Engineer: The target is an SSI family serine proteinase inhibitor from Kitasatospora.

Target sequence: MTGPRLTAVATALGLLALAAPSAAAHPRPASTGNWLNVAIFTGQTALVGRDSATLHCPDDGTRPGHPHAEQACADLTAADGDVARITHQNGVCPMVYSAVTAKAYGVWNGQRVEYAKTFANDCVMRSETGAVFDFTADR

Starting minibinder sequence: EDYYEEKLKKKFDEGFKDPDEAFDLFHKYIIYLYEKMKNDDDEDEEEIEKKSEYYYDKIFEYFYNQ

Modelled complex:
Amino acid sequence: MTGPRLTAVATALGLLALAAPSAAAHPRPASTGNWLNVAIFTGQTALVGRDSATLHCPDDGTRPGHPHAEQACADLTAADGDVARITHQNGVCPMVYSAVTAKAYGVWNGQRVEYAKTFANDCVMRSETGAVFDFTADR
Amino acid sequence: EDYYEEKLKKKFDEGFKDPDEAFDLFHKYIIYLYEKMKNDDDEDEEEIEKKSEYYYDKIFEYFYNQ
């Protein structure tokens, strides 16, 4: 029977409303902050390690390892830590298949960040991820 | 004996200083496994991938739960 007794079922919703204030924004872990381990592997799998570093954002210049840490942190900040949302650069890459696999793992604004993608070559990888996976020594 | 794996496991018990230390040791371990596989064929790629994913998750959980 489809009687209009639905009003009695709404009872549990009132208690949860108290849990929704601005305090529901999870505090970031104070000891970890915004960090991302970024790594490049040769080939289509995460086996042949080529480059790696841990980014701590915002960059304070005190951590060696990533040659473009300041720009990489700026790119990540503009994308709210989501590597897949980094603005793709316009550019022409060679049509050469020299596969690289990029992986990122860490914490951004209190949330787990994971990224993995195999690219046709380094040029394509940098065009899609900005400085995050750029280990070139161009400075 | 696997120096890097034993050291990695020991650091999980003792504590990592920061994510930098943990991932540096992890990447050395994966490089070592691949070099060992290439030289003497006693591990396969699938097993190395499983260990890689396992330790990525353990390091994340270690620092996320701090």
């Amino acid at each position: 029977m489809t009687g209009p007794r639905l009003t009695a079922v709404a009872t549990a919703l009132g208690l949860l409303a108290l849990a929704a204030p601005s305090a529901a924004a999870h505090p970031r872990p104070a000891s970890t902050g915004n960090w991302l381990n970024v790594a490049i592997f040769t080939g289509q799998t995460a086996l042949v390690g080529r480059d790696s570093a841990t980014l701590h954002c915002p960059d304070d210049g005190t951590r060696p390892g990533h040659p473009h840490a300041e720009q990489a942190c700026a790119d990540l900040t503009a994308a709210d830590g989501d590597v897949a949302r980094i603005t793709h650069q316009n550019g022409v890459c060679p049509m050469v298949y020299s596969a690289v696999t990029a992986k990122a793992y860490g914490v951004w604004n209190g949330q787990r960040v994971e990224y993995a993608k195999t690219f046709a070559n380094d040029c394509v990888m940098r065009s899609e991820t900005g400085a995050v996976f750029d280990f070139t020594a161009d400075r | 004996e696997d120096y890097y794996e034993e050291k990695l496991k020991k650091k999980f018990d003792e504590g990592f200083k920061d994510p930098d230390e943990a991932f540096d040791l992890f990447h050395k371990y994966i490089i070592y496994l691949y070099e060992k596989m290439k030289n003497d064929d006693d591990e396969d790629e699938e097993e190395i991938e499983k260990k890689s994913e396992y330790y990525y998750d353990k390091i994340f959980e270690y620092f996320y739960n701090q």

Analyst: All structures and binding outcomes here come from a model, and none is measured.

Engineer: What does p.Phe60Val, in the binder's third helix, do?

Analyst: Predicted affinity increases greatly, and this mutant becomes the template. Phe60 lies against the target's Tyr105, Gly106, Val107 and Arg112, and valine keeps all but Val107. The hydrogen bond to target Tyr105 passes from binder Asp57 to Glu53, while binder Asp18 loses its salt bridge to target Arg63. A smaller hydrophobic side chain may let the helix settle better against this strand.

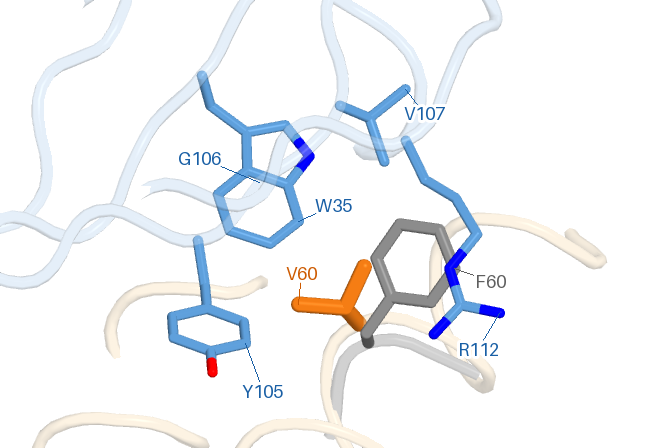
The p.Phe60Val substitution near target Tyr105, Gly106, Val107 and Arg112, with the old side chain gray, the new one orange and target residues blue. Each close-up shows one of several predicted models, with close polar atoms joined by dashes; the text follows the consensus of the predictions, so the two can differ.

Engineer: How about p.Pro19Tyr/p.Asp20Thr/p.Glu61Tyr?

Analyst: It is predicted to bind far more weakly. In the template's second helix, Pro19 rests on target Trp35 and His56, while Asp20 hydrogen-bonds to His56 and pairs with Arg63. Binder Glu61 only grazes target Arg112. Losing a compact ring and a charge pair could both hurt, but the mutant has no reliable placement to inspect.

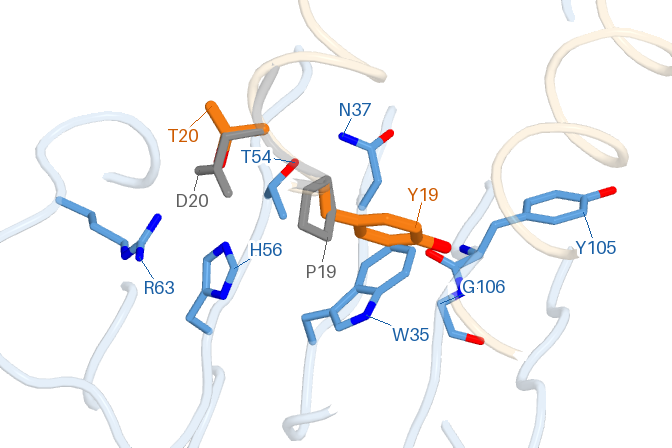
The p.Pro19Tyr/p.Asp20Thr substitutions, laid onto the template's pose, near target Trp35, Thr54, His56 and Arg63.

Engineer: And p.Phe23Gln, further along the second helix?

Analyst: That comes out behind in the prediction. Phe23 packs against target Trp35 and Asn37, whereas glutamine only brushes Asn37 and nearby residues. The binder shifts, and its Asp20 hydrogen-bonds to target Thr54 instead of His56. A flexible polar side chain probably covers the tryptophan less well than an aromatic ring.

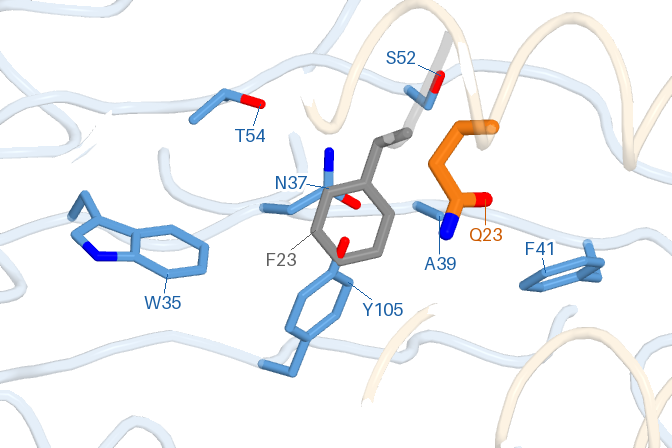
The p.Phe23Gln substitution among target Trp35, Asn37, Ala39, Phe41 and Ser52.

Engineer: What happens with p.Asp20Glu?

Analyst: Predicted affinity is about the same, so the template keeps aspartate. Glutamate preserves the packing on target Thr54 and His56, the hydrogen bond to His56 and the salt bridge to Arg63. The site seems to tolerate a longer side chain carrying the same carboxylate.

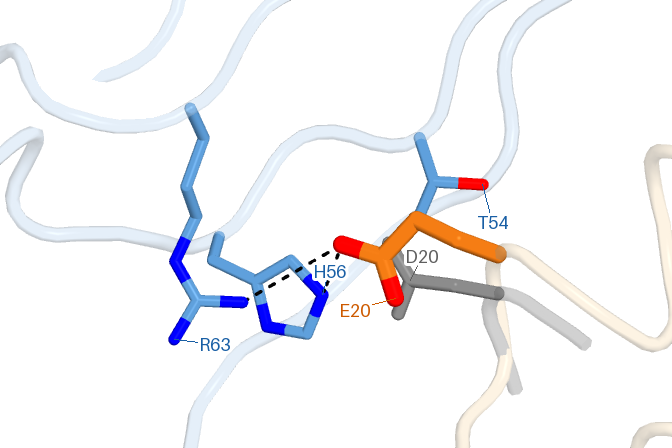
The p.Asp20Glu substitution beside target Thr54, His56 and Arg63.

Engineer: What about p.Asp57Trp, in the third helix?

Analyst: The mutant is far inferior by the score. Asp57 sits near target Glu114, so removing its negative charge might be expected to ease repulsion. Yet the model cannot place this binder with confidence, and the contacts leave the drop unexplained.

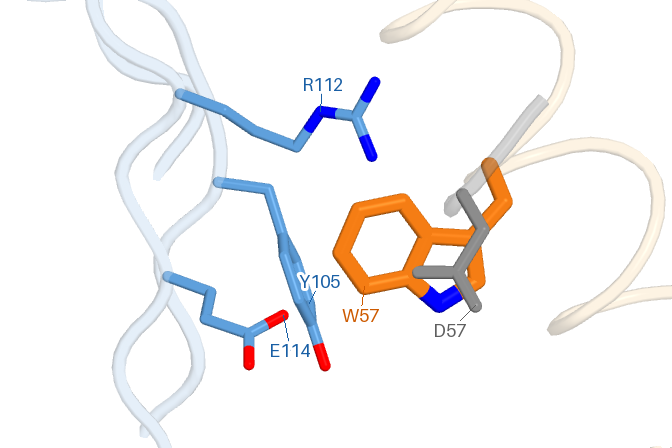
The p.Asp57Trp substitution near target Tyr105, Arg112 and Glu114.

Engineer: How does p.His27Asn/p.Val60Phe fare?

Analyst: Predicted affinity decreases sharply, with no dependable pose. Binder His27, in the second helix, hydrogen-bonds to target Asn37 and touches target Ser52 in the template. Restoring Phe60 undoes the earlier favorable substitution, which could account for the loss, so this says little about asparagine itself.

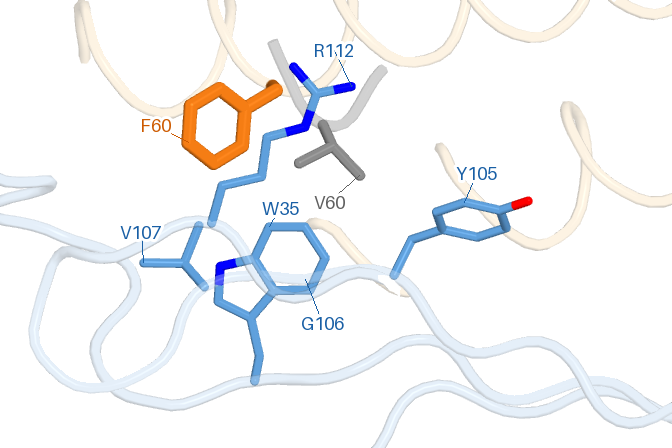
The p.Val60Phe substitution beside target Tyr105, Gly106, Val107 and Arg112.

Engineer: What comes of p.Tyr34Asp/p.Val60Thr?

Analyst: It is about level in the prediction, and the template stands. Binder Tyr34, in the second helix, lies on target Leu47 and Val48, while aspartate instead forms a salt bridge with Arg50. Threonine resembles valine in shape but is more polar, and it packs only on target Tyr105. The binder sits differently, so the tie does not show that either substitution is harmless in the original pose.

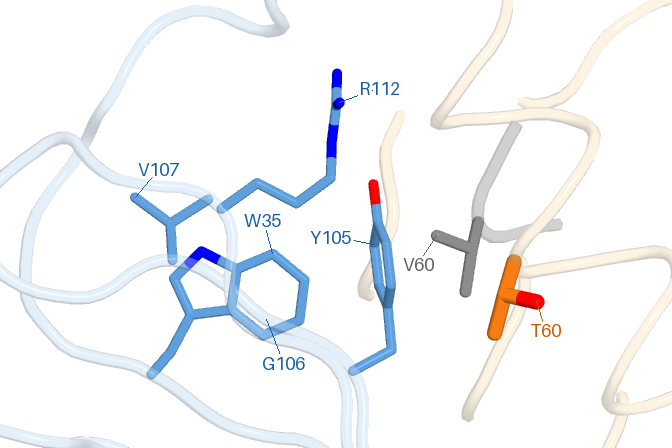
The p.Val60Thr substitution with target Tyr105, Gly106, Val107 and Arg112.

Engineer: And p.Phe23Tyr/p.Ile30Tyr/p.Glu45Leu?

Analyst: This one is predicted to bind worse. Tyr23 still lies on target Trp35 and Asn37, and Leu45 meets target Leu47 as the glutamate does. Tyr30 loses isoleucine's faint touch on Leu47, while binder Tyr56 gains a hydrogen bond to Asn37. These modest changes do not explain the decline or single out a substitution.

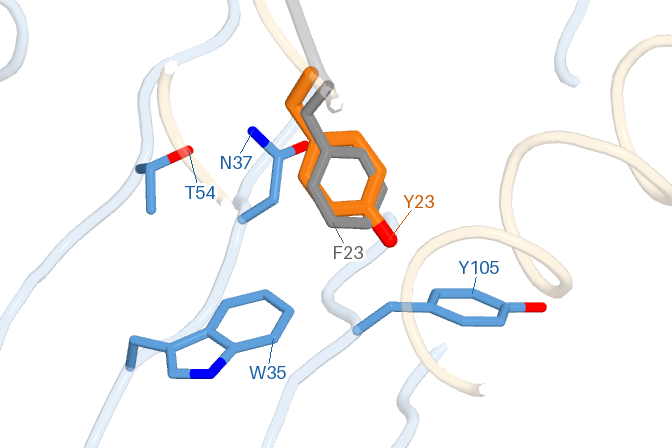
The p.Phe23Tyr substitution near target Trp35, Asn37, Thr54 and Tyr105.

Engineer: What does the model make of p.Asp20His/p.Tyr34Phe/p.Phe63Thr?

Analyst: It comes out far behind in the prediction, without a trustworthy pose. Histidine removes the negative charge facing target Arg63, and threonine removes the third-helix ring that rests on target Trp35. Phe34 merely drops a hydroxyl from the ring against target Leu47 and Val48. The first two look more disruptive chemically, though their effects cannot be separated.

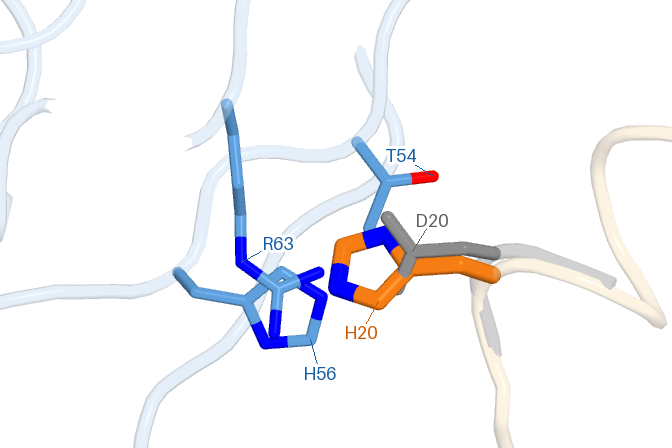
The p.Asp20His substitution, laid onto the template's pose, beside target Thr54, His56 and Arg63.

Engineer: How does p.His27Asn/p.Tyr56Arg/p.Asp57Trp compare?

Analyst: It is predicted to bind more tightly and becomes the template. Asn27 hydrogen-bonds to target Ser52, where histidine bonds to Asn37. Arg56 keeps tyrosine's packing on target Tyr105 but not on Lys103. Trp57 spreads over target Tyr105 and Glu114, replacing a like charge, and binder Asp18 regains its salt bridge to target Arg63.

Engineer: How does that fit with p.Asp57Trp alone?

Analyst: Its effect evidently depends on the accompanying substitutions. Perhaps replacing the neighboring Tyr56 lets the large ring settle, but no mutant isolates that pairing, so all three share the credit.

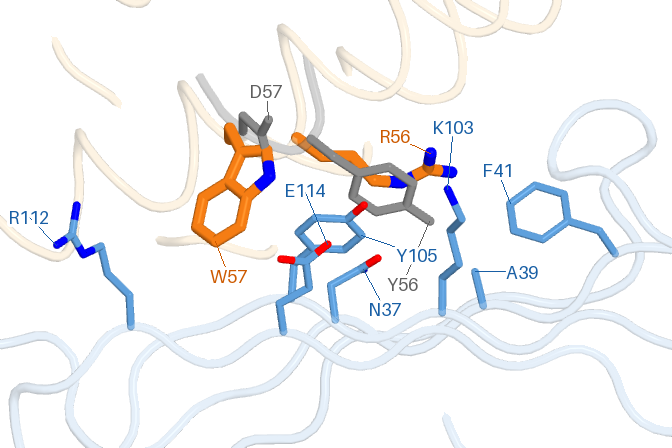
The p.Tyr56Arg/p.Asp57Trp substitutions near target Lys103, Tyr105, Arg112 and Glu114.

Engineer: What about p.Asp20Ser/p.Glu49Asp/p.Gln66Ile?

Analyst: Predicted affinity decreases. Ser20 hydrogen-bonds to target His56 and Arg63 but cannot form aspartate's salt bridge. In the third helix, Asp49 turns a glancing contact into a hydrogen bond with the backbone of target Ala46, while the terminal Ile66 loses glutamine's light touch on target Pro29. The missing charge at position 20 is a plausible cause, though it is not tested alone.

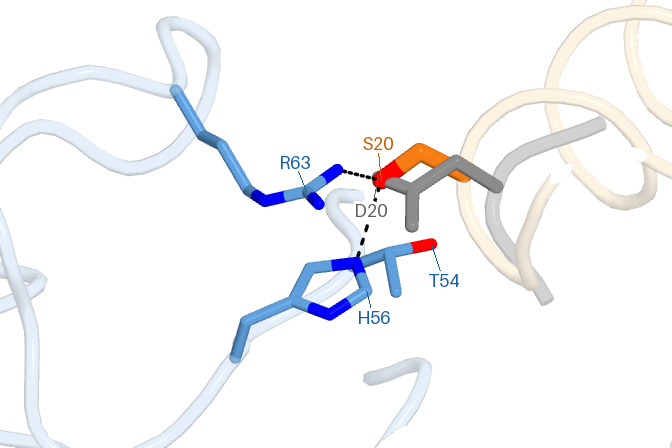
The p.Asp20Ser substitution beside target Thr54, His56 and Arg63.

Engineer: And p.Tyr34Ile/p.Asp40Gly?

Analyst: The pair is superior by the score, and both enter the template. Ile34 packs on target Leu47 as tyrosine does, and an aliphatic side chain suits a leucine partner. Position 40, in a binder loop, has no stable contact with the target before or after. Glycine might relax that loop, but the contacts do not reveal the source of the gain.

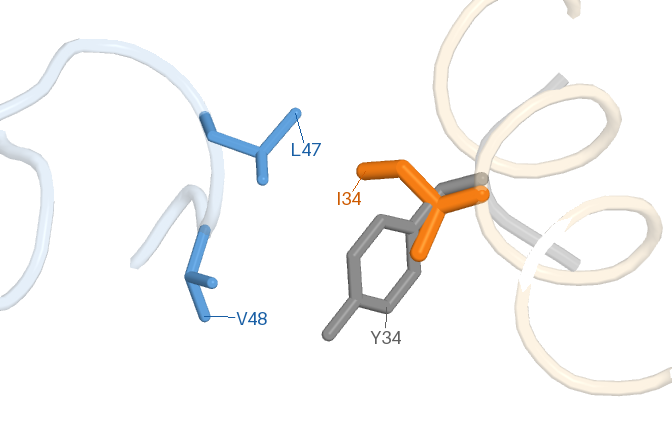
The p.Tyr34Ile substitution next to target Leu47 and Val48.

Engineer: What happens with p.Glu49Trp/p.Val60Ile?

Analyst: It is predicted to bind much worse. In this template Glu49 hydrogen-bonds to the backbone of target Ala46, and tryptophan gives that up for only fleeting contacts. Ile60 keeps target Tyr105 and Arg112 but loses Gly106, and binder Asp20 comes away from target Thr54. Extra bulk at position 60 may be unwelcome, as with phenylalanine, but Trp49 could equally be responsible.

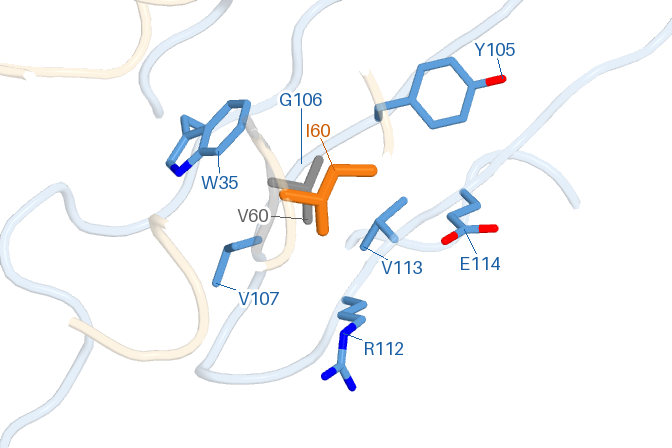
The p.Val60Ile substitution near target Tyr105, Gly106, Val107 and Arg112.

Engineer: How does p.Asp2Ser/p.Asp13Lys/p.Glu61Asp do?

Analyst: It comes out ahead in the prediction and is the new template. Position 2, near the binder's amino terminus, and position 13, in its first helix, make no lasting target contact either way. Asp61 retains glutamate's salt bridge to target Arg112, with less packing. The shorter side chain or the binder's reduced negative charge might help, but the contacts give no clear reason.

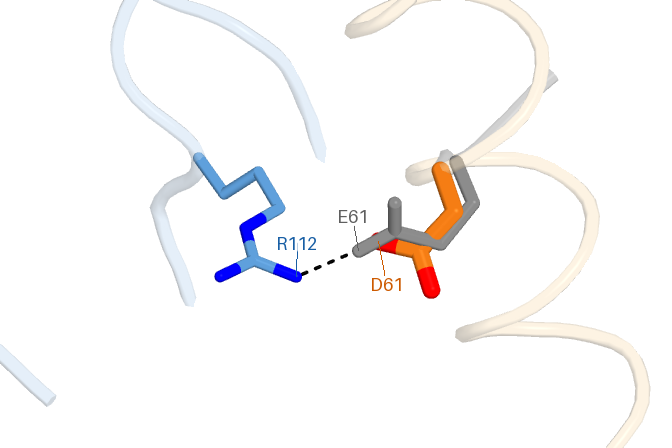
The p.Glu61Asp substitution beside target Arg112.

Engineer: What about p.Ser52Ala/p.Tyr64Leu, both in the third helix?

Analyst: Predicted affinity hardly changes, so neither is kept. The binder's position 52 makes no steady target contact with either side chain. Tyr64 lies on target Gly110, Gln111 and Arg112, and leucine swaps Gln111 for Val107. Binder Arg56 also ends up near the like charge of target Lys103. An aromatic ring appears dispensable at position 64.

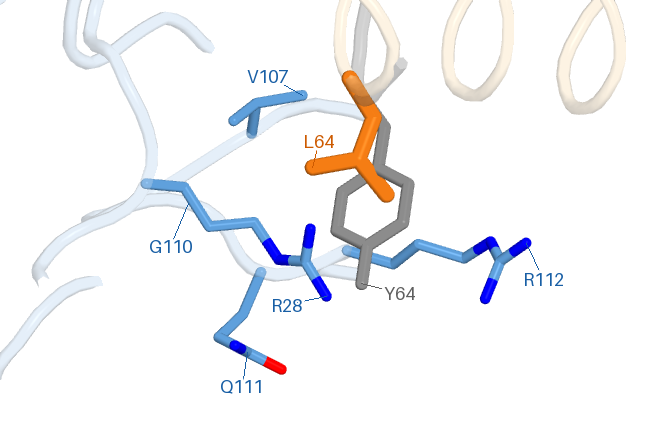
The p.Tyr64Leu substitution near target Val107, Gly110, Gln111 and Arg112.

Engineer: And p.Asp20Ser/p.Phe23Asp/p.Ile34Val?

Analyst: Predicted affinity decreases steeply. Ser20 keeps only the hydrogen bond to target His56. Asp23 hydrogen-bonds to target Asn37, Thr54 and Tyr105 but leaves Trp35, while Val34 keeps target Leu47 and adds Val48. Binder Asn27 loses its bond to target Ser52, and binder Glu53 loses its links to Lys103 and Tyr105. The new hydrogen bonds probably cannot repay the lost ring and salt bridges, consistent with earlier mutants at positions 20 and 23.

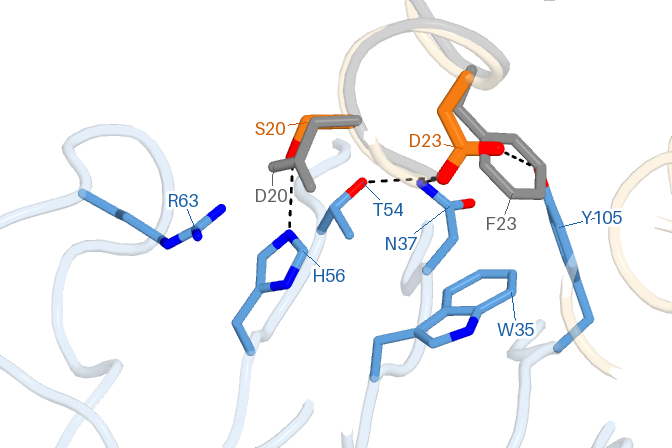
The p.Asp20Ser/p.Phe23Asp substitutions near target Trp35, Asn37, Thr54, His56 and Arg63.

Engineer: Which design is best overall?

Analyst: The template carrying p.Asp2Ser/p.Asp13Lys/p.His27Asn/p.Tyr34Ile/p.Asp40Gly/p.Tyr56Arg/p.Asp57Trp/p.Phe60Val/p.Glu61Asp. It is predicted to bind far better than the starting design, with a confidently modelled interface.

Final sequence: ESYYEEKLKKKFKEGFKDPDEAFDLFNKYIIYLIEKMKNGDDEDEEEIEKKSEYYRWKIVDYFYNQ

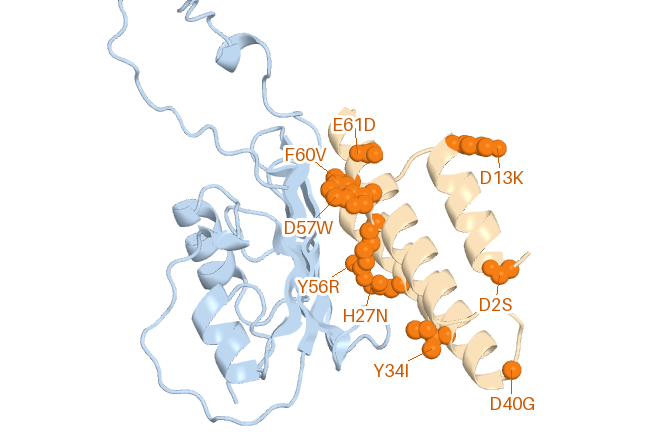
The final complex, with the target pale blue, the binder pale orange and side chains that differ from the start as orange spheres.

Engineer: So what does this target want from a binder?

Analyst: The predictions favor nonpolar cover for its strands, with charge pairs at the edges. Binder Pro19, Phe23 and Phe63 cover target Trp35, with the clearest evidence for phenylalanine at 23. Position 20 favors aspartate or glutamate facing target His56 and Arg63. Against target Tyr105 and Gly106, compact valine at 60 gives the clearest single gain, and Trp57 is favored in company with Arg56 and Asn27.

Around this core, binder Asp18, Glu53 and Asp61 pair with target Arg63, Lys103 and Arg112, respectively. Binder Ile34, Glu45 and Ile48 meet target Leu47, and position 64 accepts tyrosine or leucine.

The predictions argue against a polar replacement at 23, a large ring at 60 and Trp57 introduced alone. They also disfavor losing the negative charge at 20, although that evidence comes only from combined substitutions.